# Varying a minibinder against a DUF4279 protein

Our target was a DUF4279 domain-containing protein from Gammaproteobacteria.

Target sequence: MPDYKFCVSLNISHPNMEVEMITEQLSIQPTSLHNVGDLRVTKHGRILSGTYEDMRWSLDLCHGDRLDAEFVLFEDFISSKNAELEKHKSFFEKIRSSGGTVEYFVGWFSVGSINMNIYLEPPLLKSAADLGITIVLCAYPED

Starting binder sequence: SKRKLTPEDEKLKERARKVFKIVKQNSEVLAAFSDDTVEAVIEQAMEEPNLQEAIDYILDVIQEYMDGNHFFNLYDRITDILTS

Predicted starting complex, target first:
């Protein structure tokens, strides 16, 4: 029985592209965003030092929830998202070739097991690689 | 100028120490905070007008020095501890 939860964001970063271009090309409103030079502001409105050095466009693919592997496996979720994003392959290549990055940023949470297995089989890895999307797995220990 | 601390404020100090142990594992900058630095942050949080503002101060310090992706992924865990 799978015993982990996960969340995934599609993160696009670029040293000089504007977030509006990403939104227009993908036809998807992001969950969070900033442009180069924007002030850094916390969730509570405090202005931090410095400004952002890169543009970031981020979409929470899990809509604010952590998904339970009991109901949907990470591998199946990513396969589905790869299929949905296939039409944007050339745009992702344009982002990367001009100095940007395209990533699935994955929060990976134990629910009390010693082991949390994810199976990244060759077809899945090839699909992500063909899209040029990096998979960043961040495991967060329960304790 | 300092407000009178309540038992709830004293409990917040202990919860904040627990939170810093967690977030130090997820940020190189925060990992470099000494125990004295953590205590100074907590004491500064107690200068806020009330308990909620003290919690917000602690969260803002963490957000300043933690990677944004890690902060958002750990936010619920951090806030649950601080408010329990």
């Amino acid at each position: 029985m799978p015993d982990y939860k996960f969340c995934v964001s599609l993160n696009i970063s670029h040293p000089n592209m504007e977030v509006e271009m990403i939104t227009e090309q993908l036809s998807i409103q992001p969950t969070s965003l900033h442009n180069v030079g924007d002030l850094r502001v916390t969730k509570h409105g405090r202005i931090l030092s410095g400004t952002y050095e890169d543009m970031r466009w981020s979409l929470d693919l899990c809509h604010g929830d952590r998904l339970d592997a009991e109901f949907v496996l990470f591998e199946d979720f990513i396969s589905s998202k790869n299929a949905e994003l296939e039409k944007h392959k050339s745009f992702f290549e344009k982002i990367r070739s001009s100095g940007g990055t395209v990533e699935y940023f994955v929060g990976w949470f134990s629910v009390g097991s010693i082991n949390m297995n994810i199976y990244l089989e060759p077809p899945l890895l090839k699909s992500a690689a063909d899209l040029g999307i990096t998979i960043v797995l961040c495991a967060y220990p329960e304790d | 100028s300092k407000r009178k601390l309540t038992p709830e404020d004293e409990k917040l100090k202990e919860r904040a120490r627990k939170v810093f142990k967690i977030v130090k594992q997820n940020s190189e900058v925060l990992a470099a905070f000494s125990d004295d630095t953590v205590e100074a942050v907590i004491e500064q949080a107690m200068e806020e007008p009330n308990l909620q503002e003290a919690i917000d101060y602690i969260l803002d310090v963490i957000q300043e020095y933690m990677d944004g992706n890690h902060f958002f992924n750990l936010y619920d865990r951090i806030t649950d501890i601080l408010t329990s």

Every structure and every effect on binding here came from computation, and none was measured.

## Trial 1: His70Trp

We began in the binder's fifth helix with His70Trp, which was predicted to make the binder less potent at binding than the starting design. His70 had rested against the target's Phe105, Cys138 and Tyr140 and hydrogen-bonded to that tyrosine. With tryptophan, the binder could not be placed reliably. One possible reading is that the indole could not reproduce histidine's fit and hydrogen-bond geometry. The starting sequence remained our working design.

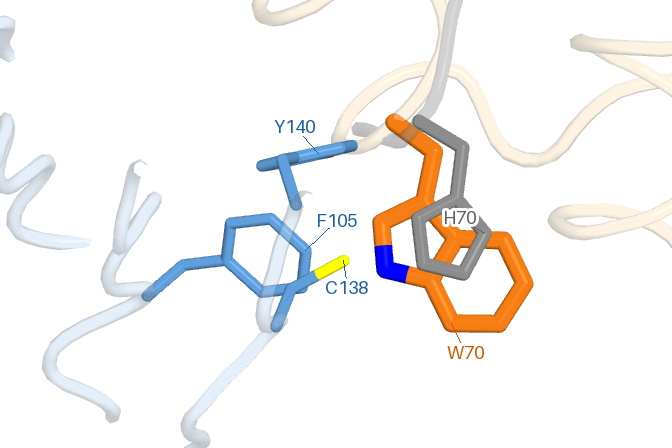
His70Trp, with the old side chain in gray, the new one in orange, and the target's Phe105, Cys138 and Tyr140 in blue. The close-ups each come from a single predicted structure, whose polar contacts are dashed; the text goes by what most predictions agree on, which may be fewer bonds.

## Trial 2: Asp56Gly

Asp56Gly, in the binder's fourth helix, appeared to have essentially no effect on predicted binding. The aspartate had leaned on the target's His44, a loop residue, and hydrogen-bonded to it. Glycine only grazed that histidine, and the backbone hydrogen bond from binder Asn73 to target Arg66 also went. We can infer that the aspartate had brought little net benefit despite its contacts. The substitution was not kept.

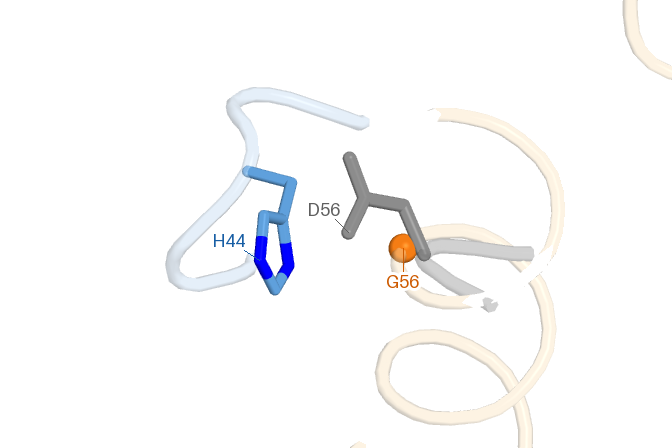
Asp56Gly beside the target's His44.

## Trial 3: Asn73Trp

In terms of computed binding, the Asn73Trp variant was severely impaired. Asn73, in helix 5, had both lain against and hydrogen-bonded to the target's Tyr140, while its backbone bonded to target Arg66. The variant gave no trustworthy arrangement of the complex, so we can only suppose that a bulky ring system was a poor replacement for a small polar amide. Asparagine stayed.

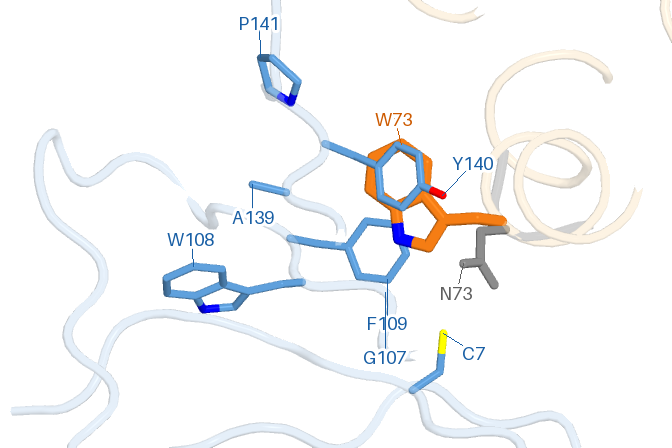
Asn73Trp laid onto the earlier design's pose, among target residues including Cys7, Phe109 and Tyr140.

## Trial 4: Asn26Tyr

Asn26Tyr, over in helix 1, was predicted to render the binder more potent at binding than the working design. The asparagine had hardly reached the target's Tyr140, whereas tyrosine settled against it. Elsewhere, binder Tyr57 gained contact with target Arg46, and binder His70 stopped packing against target Tyr140 but kept its hydrogen bond. The longer aromatic side chain plausibly spanned a gap that asparagine had left open. Tyr26 entered the working design.

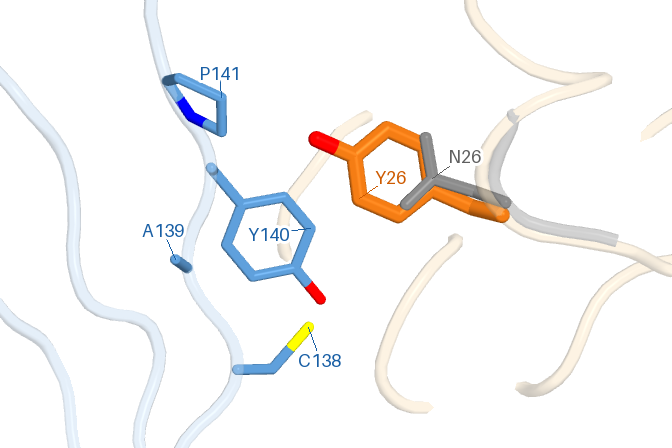
Asn26Tyr with the target's Cys138, Ala139, Tyr140 and Pro141.

## Trial 5: His70Phe

His70Phe appeared to impair modelled binding greatly. In the working design, His70 touched the target's Cys138 and hydrogen-bonded to its Tyr140; with phenylalanine, the binder's placement became uncertain. Notice that phenylalanine is much closer to histidine in size than tryptophan is, but has no ring nitrogen with which to make a hydrogen bond. That suggested histidine's polar chemistry mattered here, beyond simple bulk. We kept His70.

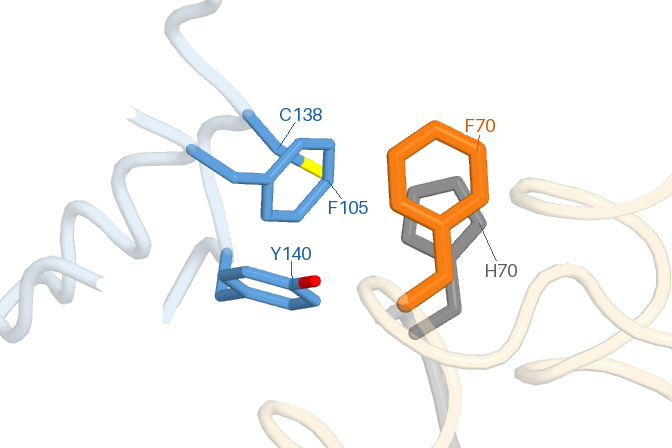
His70Phe near the target's Phe105, Cys138 and Tyr140.

## Trial 6: Tyr26Val

As for binding, the Tyr26Val variant was predicted to be impaired. Tyrosine had lain against the target's Tyr140, while valine found no consistent partner on the target. Binder His70 regained its packing with target Phe105 and Tyr140, evidently without making up the difference. So being hydrophobic did not seem sufficient at position 26, where reach and a broad ring face probably counted. Tyr26 stayed.

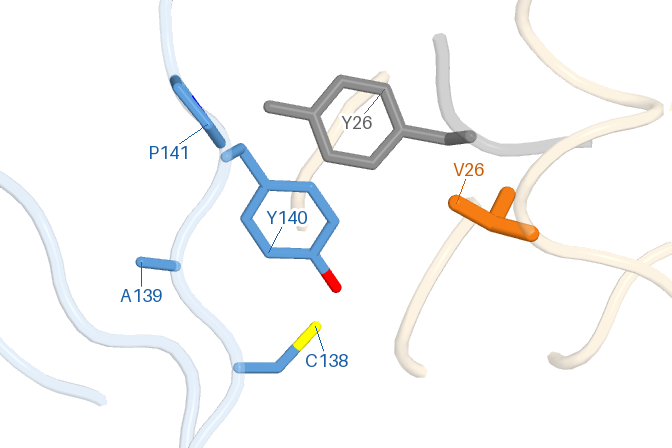
Tyr26Val alongside the target's stretch from Cys138 to Pro141.

## Trial 7: Asp60Glu

Asp60Glu, in the binder's helix 4, left the binder less potent at binding than the working design, according to the prediction. The aspartate had hydrogen-bonded to the target's Thr42 and His44, nestled against Thr42 and Arg46, and formed a salt bridge with that arginine. Glutamate kept the hydrogen bonds and touched target Lys43, but lost Arg46. The binder's Asp56, Leu59 and Gln63 also lost packing against this loop, though its Glu64 and Tyr65 gained some. With the charge unchanged, the extra methylene probably shifted how the helix met the loop. Aspartate was retained.

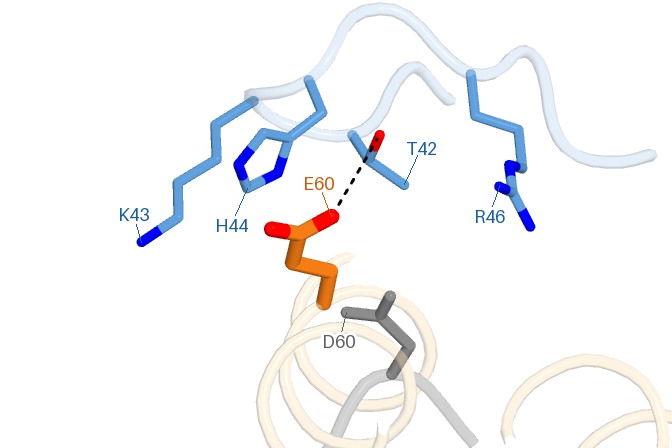
Binder Asp60Glu with the target's Thr42, Lys43, His44 and Arg46.

## Trial 8: Ile22His

Ile22His, in helix 1, seemed to make no real difference to computed binding. Both side chains merely brushed the target's Asp143. Binder His70 picked up packing with target Tyr140, while binder Asn73 lost it with target Phe109. Position 22 presumably lay too far toward the rim of the interface for this change in chemistry to matter, and the working design stood as it was.

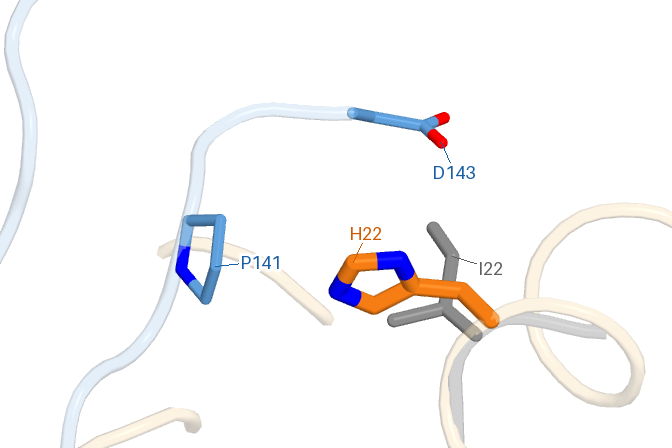
Ile22His near the target's Pro141 and Asp143.

## Trial 9: Asn73Phe

For predicted binding, the Asn73Phe variant was a step down. The ring spread across the target's Cys7, Phe105, Val106, Gly107, Phe109 and Tyr140, a wider surface than asparagine had covered. But the hydrogen bond to target Tyr140 disappeared, as did the backbone bond to target Arg66. The likely lesson is that added nonpolar contact could not repay the loss of a compact, polar fit. Asn73 remained.

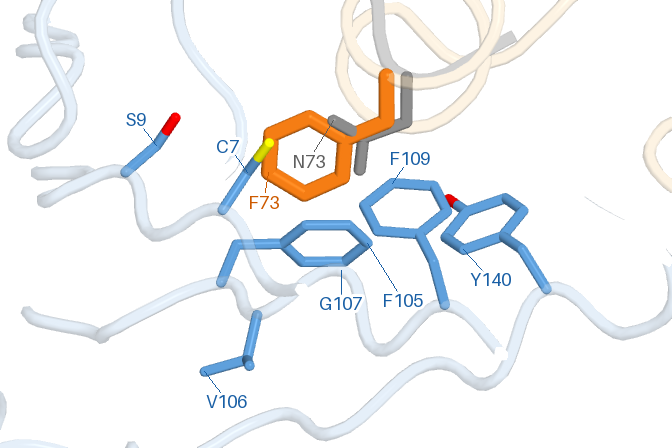
Asn73Phe among target residues including Cys7, Phe105, Phe109 and Tyr140.

## Trial 10: Asp56Gln

Asp56Gln was computed to make the binder less potent at binding than the working design. At this stage Asp56 touched the target's His44 without a hydrogen bond, and glutamine did likewise. The differences lay elsewhere. Binder Leu59 came away from target His44, and binder Asp60 lost its hydrogen bond to target Thr42 and its packing with target Arg46. There were gains too, including a salt bridge from binder Glu48 to that arginine, but the longer side chain may have unsettled its neighbours. We did not carry it forward.

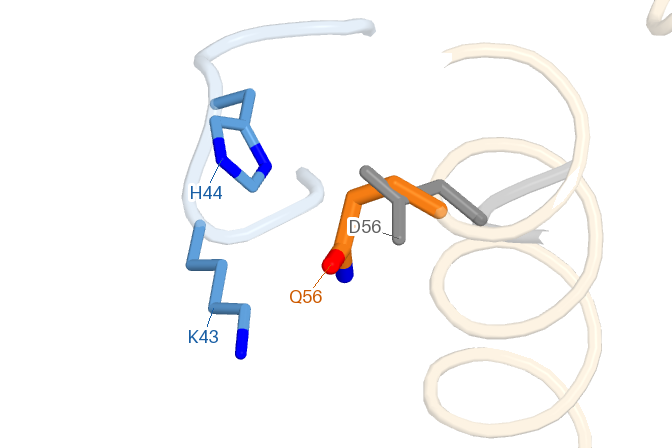
Asp56Gln beside the target's Lys43 and His44.

## Trial 11: Asp56Asn

Asp56Asn appeared to improve predicted binding. Asparagine preserved the contact with the target's His44 and added a hydrogen bond to it. Now compare the variants at this position. Glycine and glutamine had also removed the negative charge, and neither had helped, so charge alone was an unlikely explanation. What probably suited the site was a neutral amide, able to donate as well as accept hydrogen bonds, at aspartate's length. Asn56 joined Tyr26 in the working design.

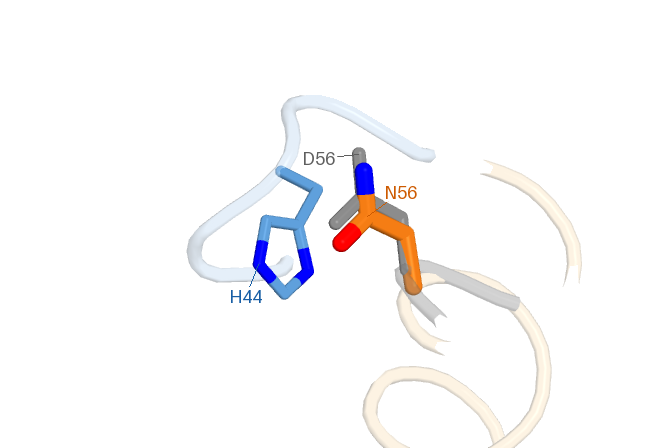
Asp56Asn next to the target's His44.

## Trial 12: Asn73Tyr

Binding-wise, the Asn73Tyr variant was modelled as impaired. Tyrosine covered the target's Cys7, Phe105, Gly107, Phe109 and Tyr140, and it hydrogen-bonded to target Ser9 and to the backbones of Ser9 and Phe105. Yet the backbone bond to target Arg66 was missing, as it had been with phenylalanine. Since even a ring with hydrogen bonds of its own fared worse, bulk looked like the problem shared by the aromatic replacements. Asparagine again stayed.

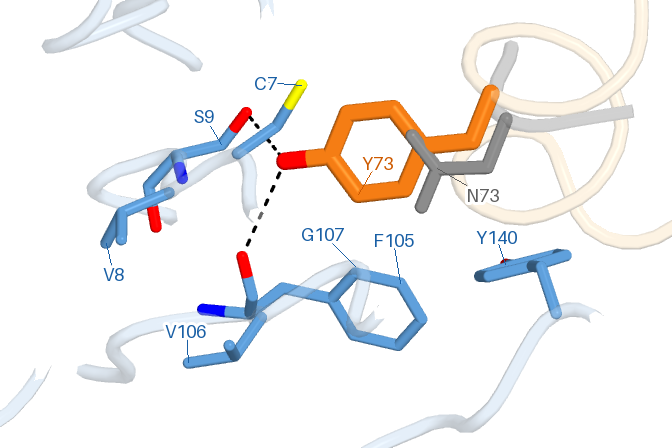
Asn73Tyr among target residues including Cys7, Ser9, Phe105 and Tyr140.

## Trial 13: Asp60Val

Asp60Val was predicted to leave the binder far less potent at binding than the working design. Valine still touched the target's Arg46, but could offer neither the salt bridge nor the hydrogen bonds to target Thr42 and His44. Binder Asn56 and Leu59 lost their packing with that histidine, and binder Gln63 lost its bond to the backbone of target Lys43. New contacts from the binder's Tyr26 and Glu64 did not compensate. The aspartate, which we kept, seemed to organize the surrounding grip on this loop.

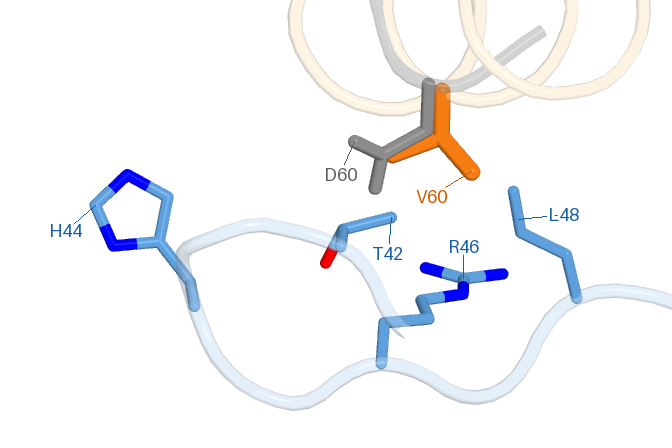
Binder Asp60Val with the target's Thr42, His44, Arg46 and Leu48.

## Trial 14: Phe72Lys

Phe72Lys, in helix 5, had no apparent effect on modelled binding. Phenylalanine had only skimmed the target's own Asp60, a strand residue, and lysine formed a salt bridge with it. Why would that bring no gain? Charged groups give up favorable interactions with water when they pair, and lysine also gives up flexibility, so the costs may have cancelled the benefit. The working design kept Phe72.

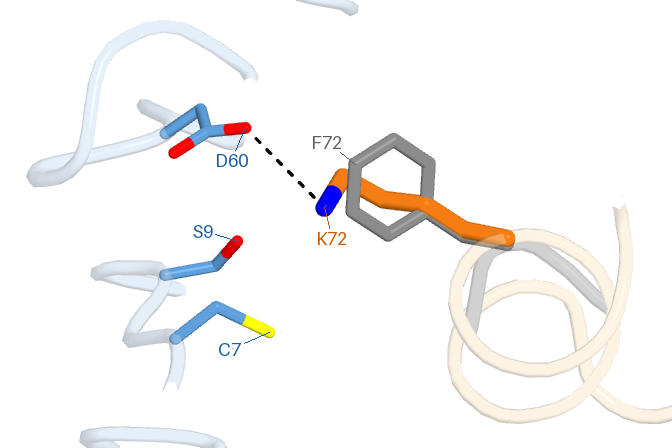
Phe72Lys with the target's Cys7, Ser9 and Asp60.

## Trial 15: Gln63Glu

In predicted binding, the Gln63Glu variant was essentially unchanged. At this helix 4 position, both residues sat against the target's Thr42 and hydrogen-bonded to the backbone of its Lys43. Binder Arg77 also gained a bond to the backbone of target Tyr140. Glutamine and glutamate have nearly the same shape and can both accept a hydrogen bond, which perhaps mattered more here than charge. Gln63 was retained.

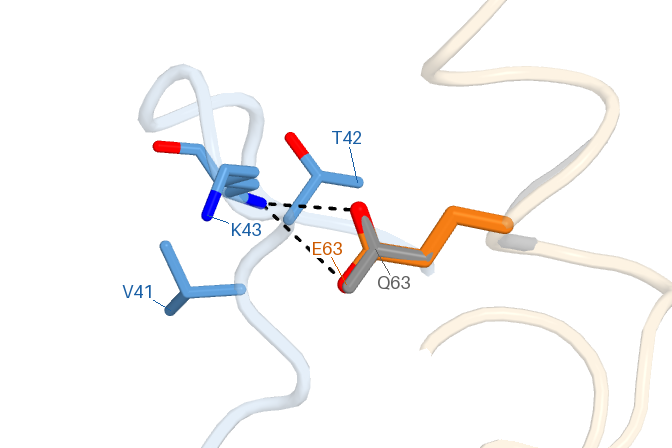
Gln63Glu beside the target's Val41, Thr42 and Lys43.

## Trial 16: Leu59Glu

Leu59Glu, also in helix 4, was computed to make the binder more potent at binding than the working design. Leucine had simply rested against the target's His44, whereas glutamate hydrogen-bonded to it. Meanwhile binder Asp60 traded its own hydrogen bond to that histidine for a packing contact, while holding on to target Thr42 and Arg46. The histidine had in effect changed partners, and glutamate may have offered it a better-placed carboxylate. Glu59 was carried forward with Tyr26 and Asn56.

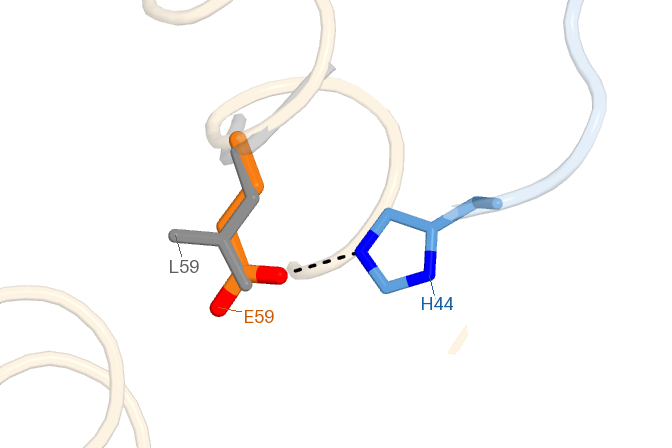
Leu59Glu beside the target's His44.

## Trial 17: Gly68Pro

Gly68Pro, in helix 5, appeared to leave computed binding where it was. Glycine had made no lasting contact with the target, while proline lay against the target's Arg56. Proline also restricts the backbone far more than glycine does, yet the position seemed to accept either. The contacts did not explain why the added packing brought nothing, and Gly68 stayed.

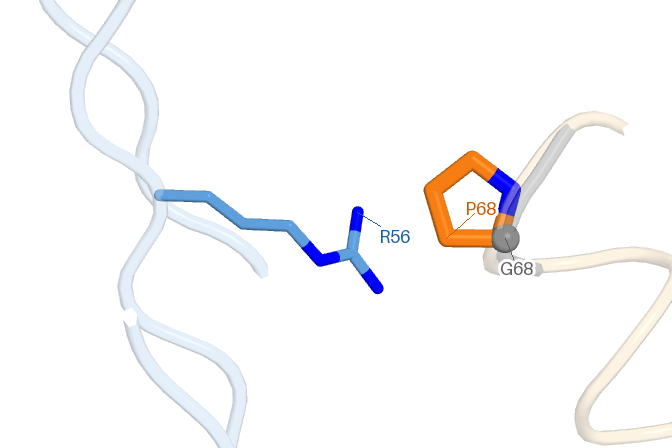
Gly68Pro near the target's Arg56.

## Trial 18: Asp60Tyr

As far as binding went, the binder's Asp60Tyr variant was predicted to be heavily impaired. Tyrosine lay across the target's Thr42, Arg46 and Leu48, but without the hydrogen bond to Thr42 or the salt bridge to Arg46. Binder Glu59 lost its bond to target His44, and binder Gln63 its bond to the backbone of target Lys43. Fresh contacts from the binder's Glu48, Asn56 and Gln63 did not rescue the variant. Together with glutamate and valine, this pointed to a need for both short length and negative charge, and Asp60 remained in the binder.

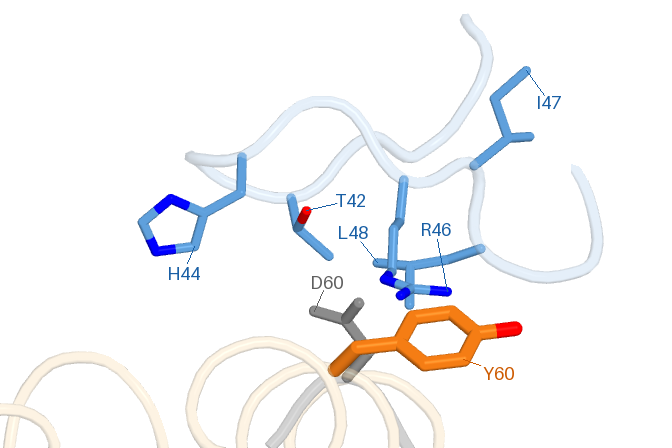
Binder Asp60Tyr with the target's Thr42, His44, Arg46, Ile47 and Leu48.

## The resulting design

The best design overall carried Asn26Tyr, Asp56Asn and Leu59Glu. It was predicted to bind far better than the starting design, and its interface was modelled with confidence.

Final binder sequence: SKRKLTPEDEKLKERARKVFKIVKQYSEVLAAFSDDTVEAVIEQAMEEPNLQEAINYIEDVIQEYMDGNHFFNLYDRITDILTS

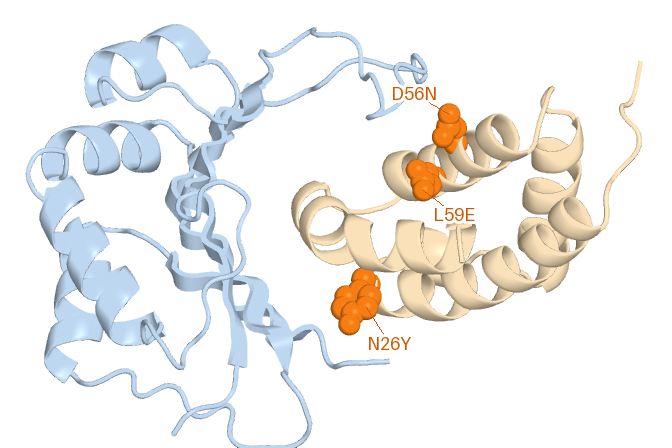
The whole final complex, with the target in pale blue, the binder in pale orange and the side chains that differ from the start as orange spheres.

## What this target wants from a binder

So what did the predictions favor? First, a closely fitted polar grip on the target loop bearing Thr42, His44 and Arg46. At its centre was binder Asp60, whose short carboxylate paired with the arginine and bonded to the threonine. Facing the histidine, the preferred binder residues were a short amide, Asn56, and a hydrogen-bond acceptor, Glu59.

Second, they favored surrounding the target's Tyr140 with an aromatic ring at binder position 26, a hydrogen-bonding histidine at 70 and a compact asparagine at 73. The binder's Tyr57, Glu64, Asn69, Leu74, Tyr75 and Arg77 also made contacts in the final complex, but they were never varied, so their preferences remained open. The substitutions tried at binder positions 22, 63, 68 and 72 made little difference.

The predictions argued against giving the binder valine at 26, glutamine at 56, glutamate, valine or tyrosine at 60, phenylalanine or tryptophan at 70, or a large aromatic at 73. Where a small polar residue already fitted, as at 60 and 73, they favored keeping it, even when a larger one touched more of the target.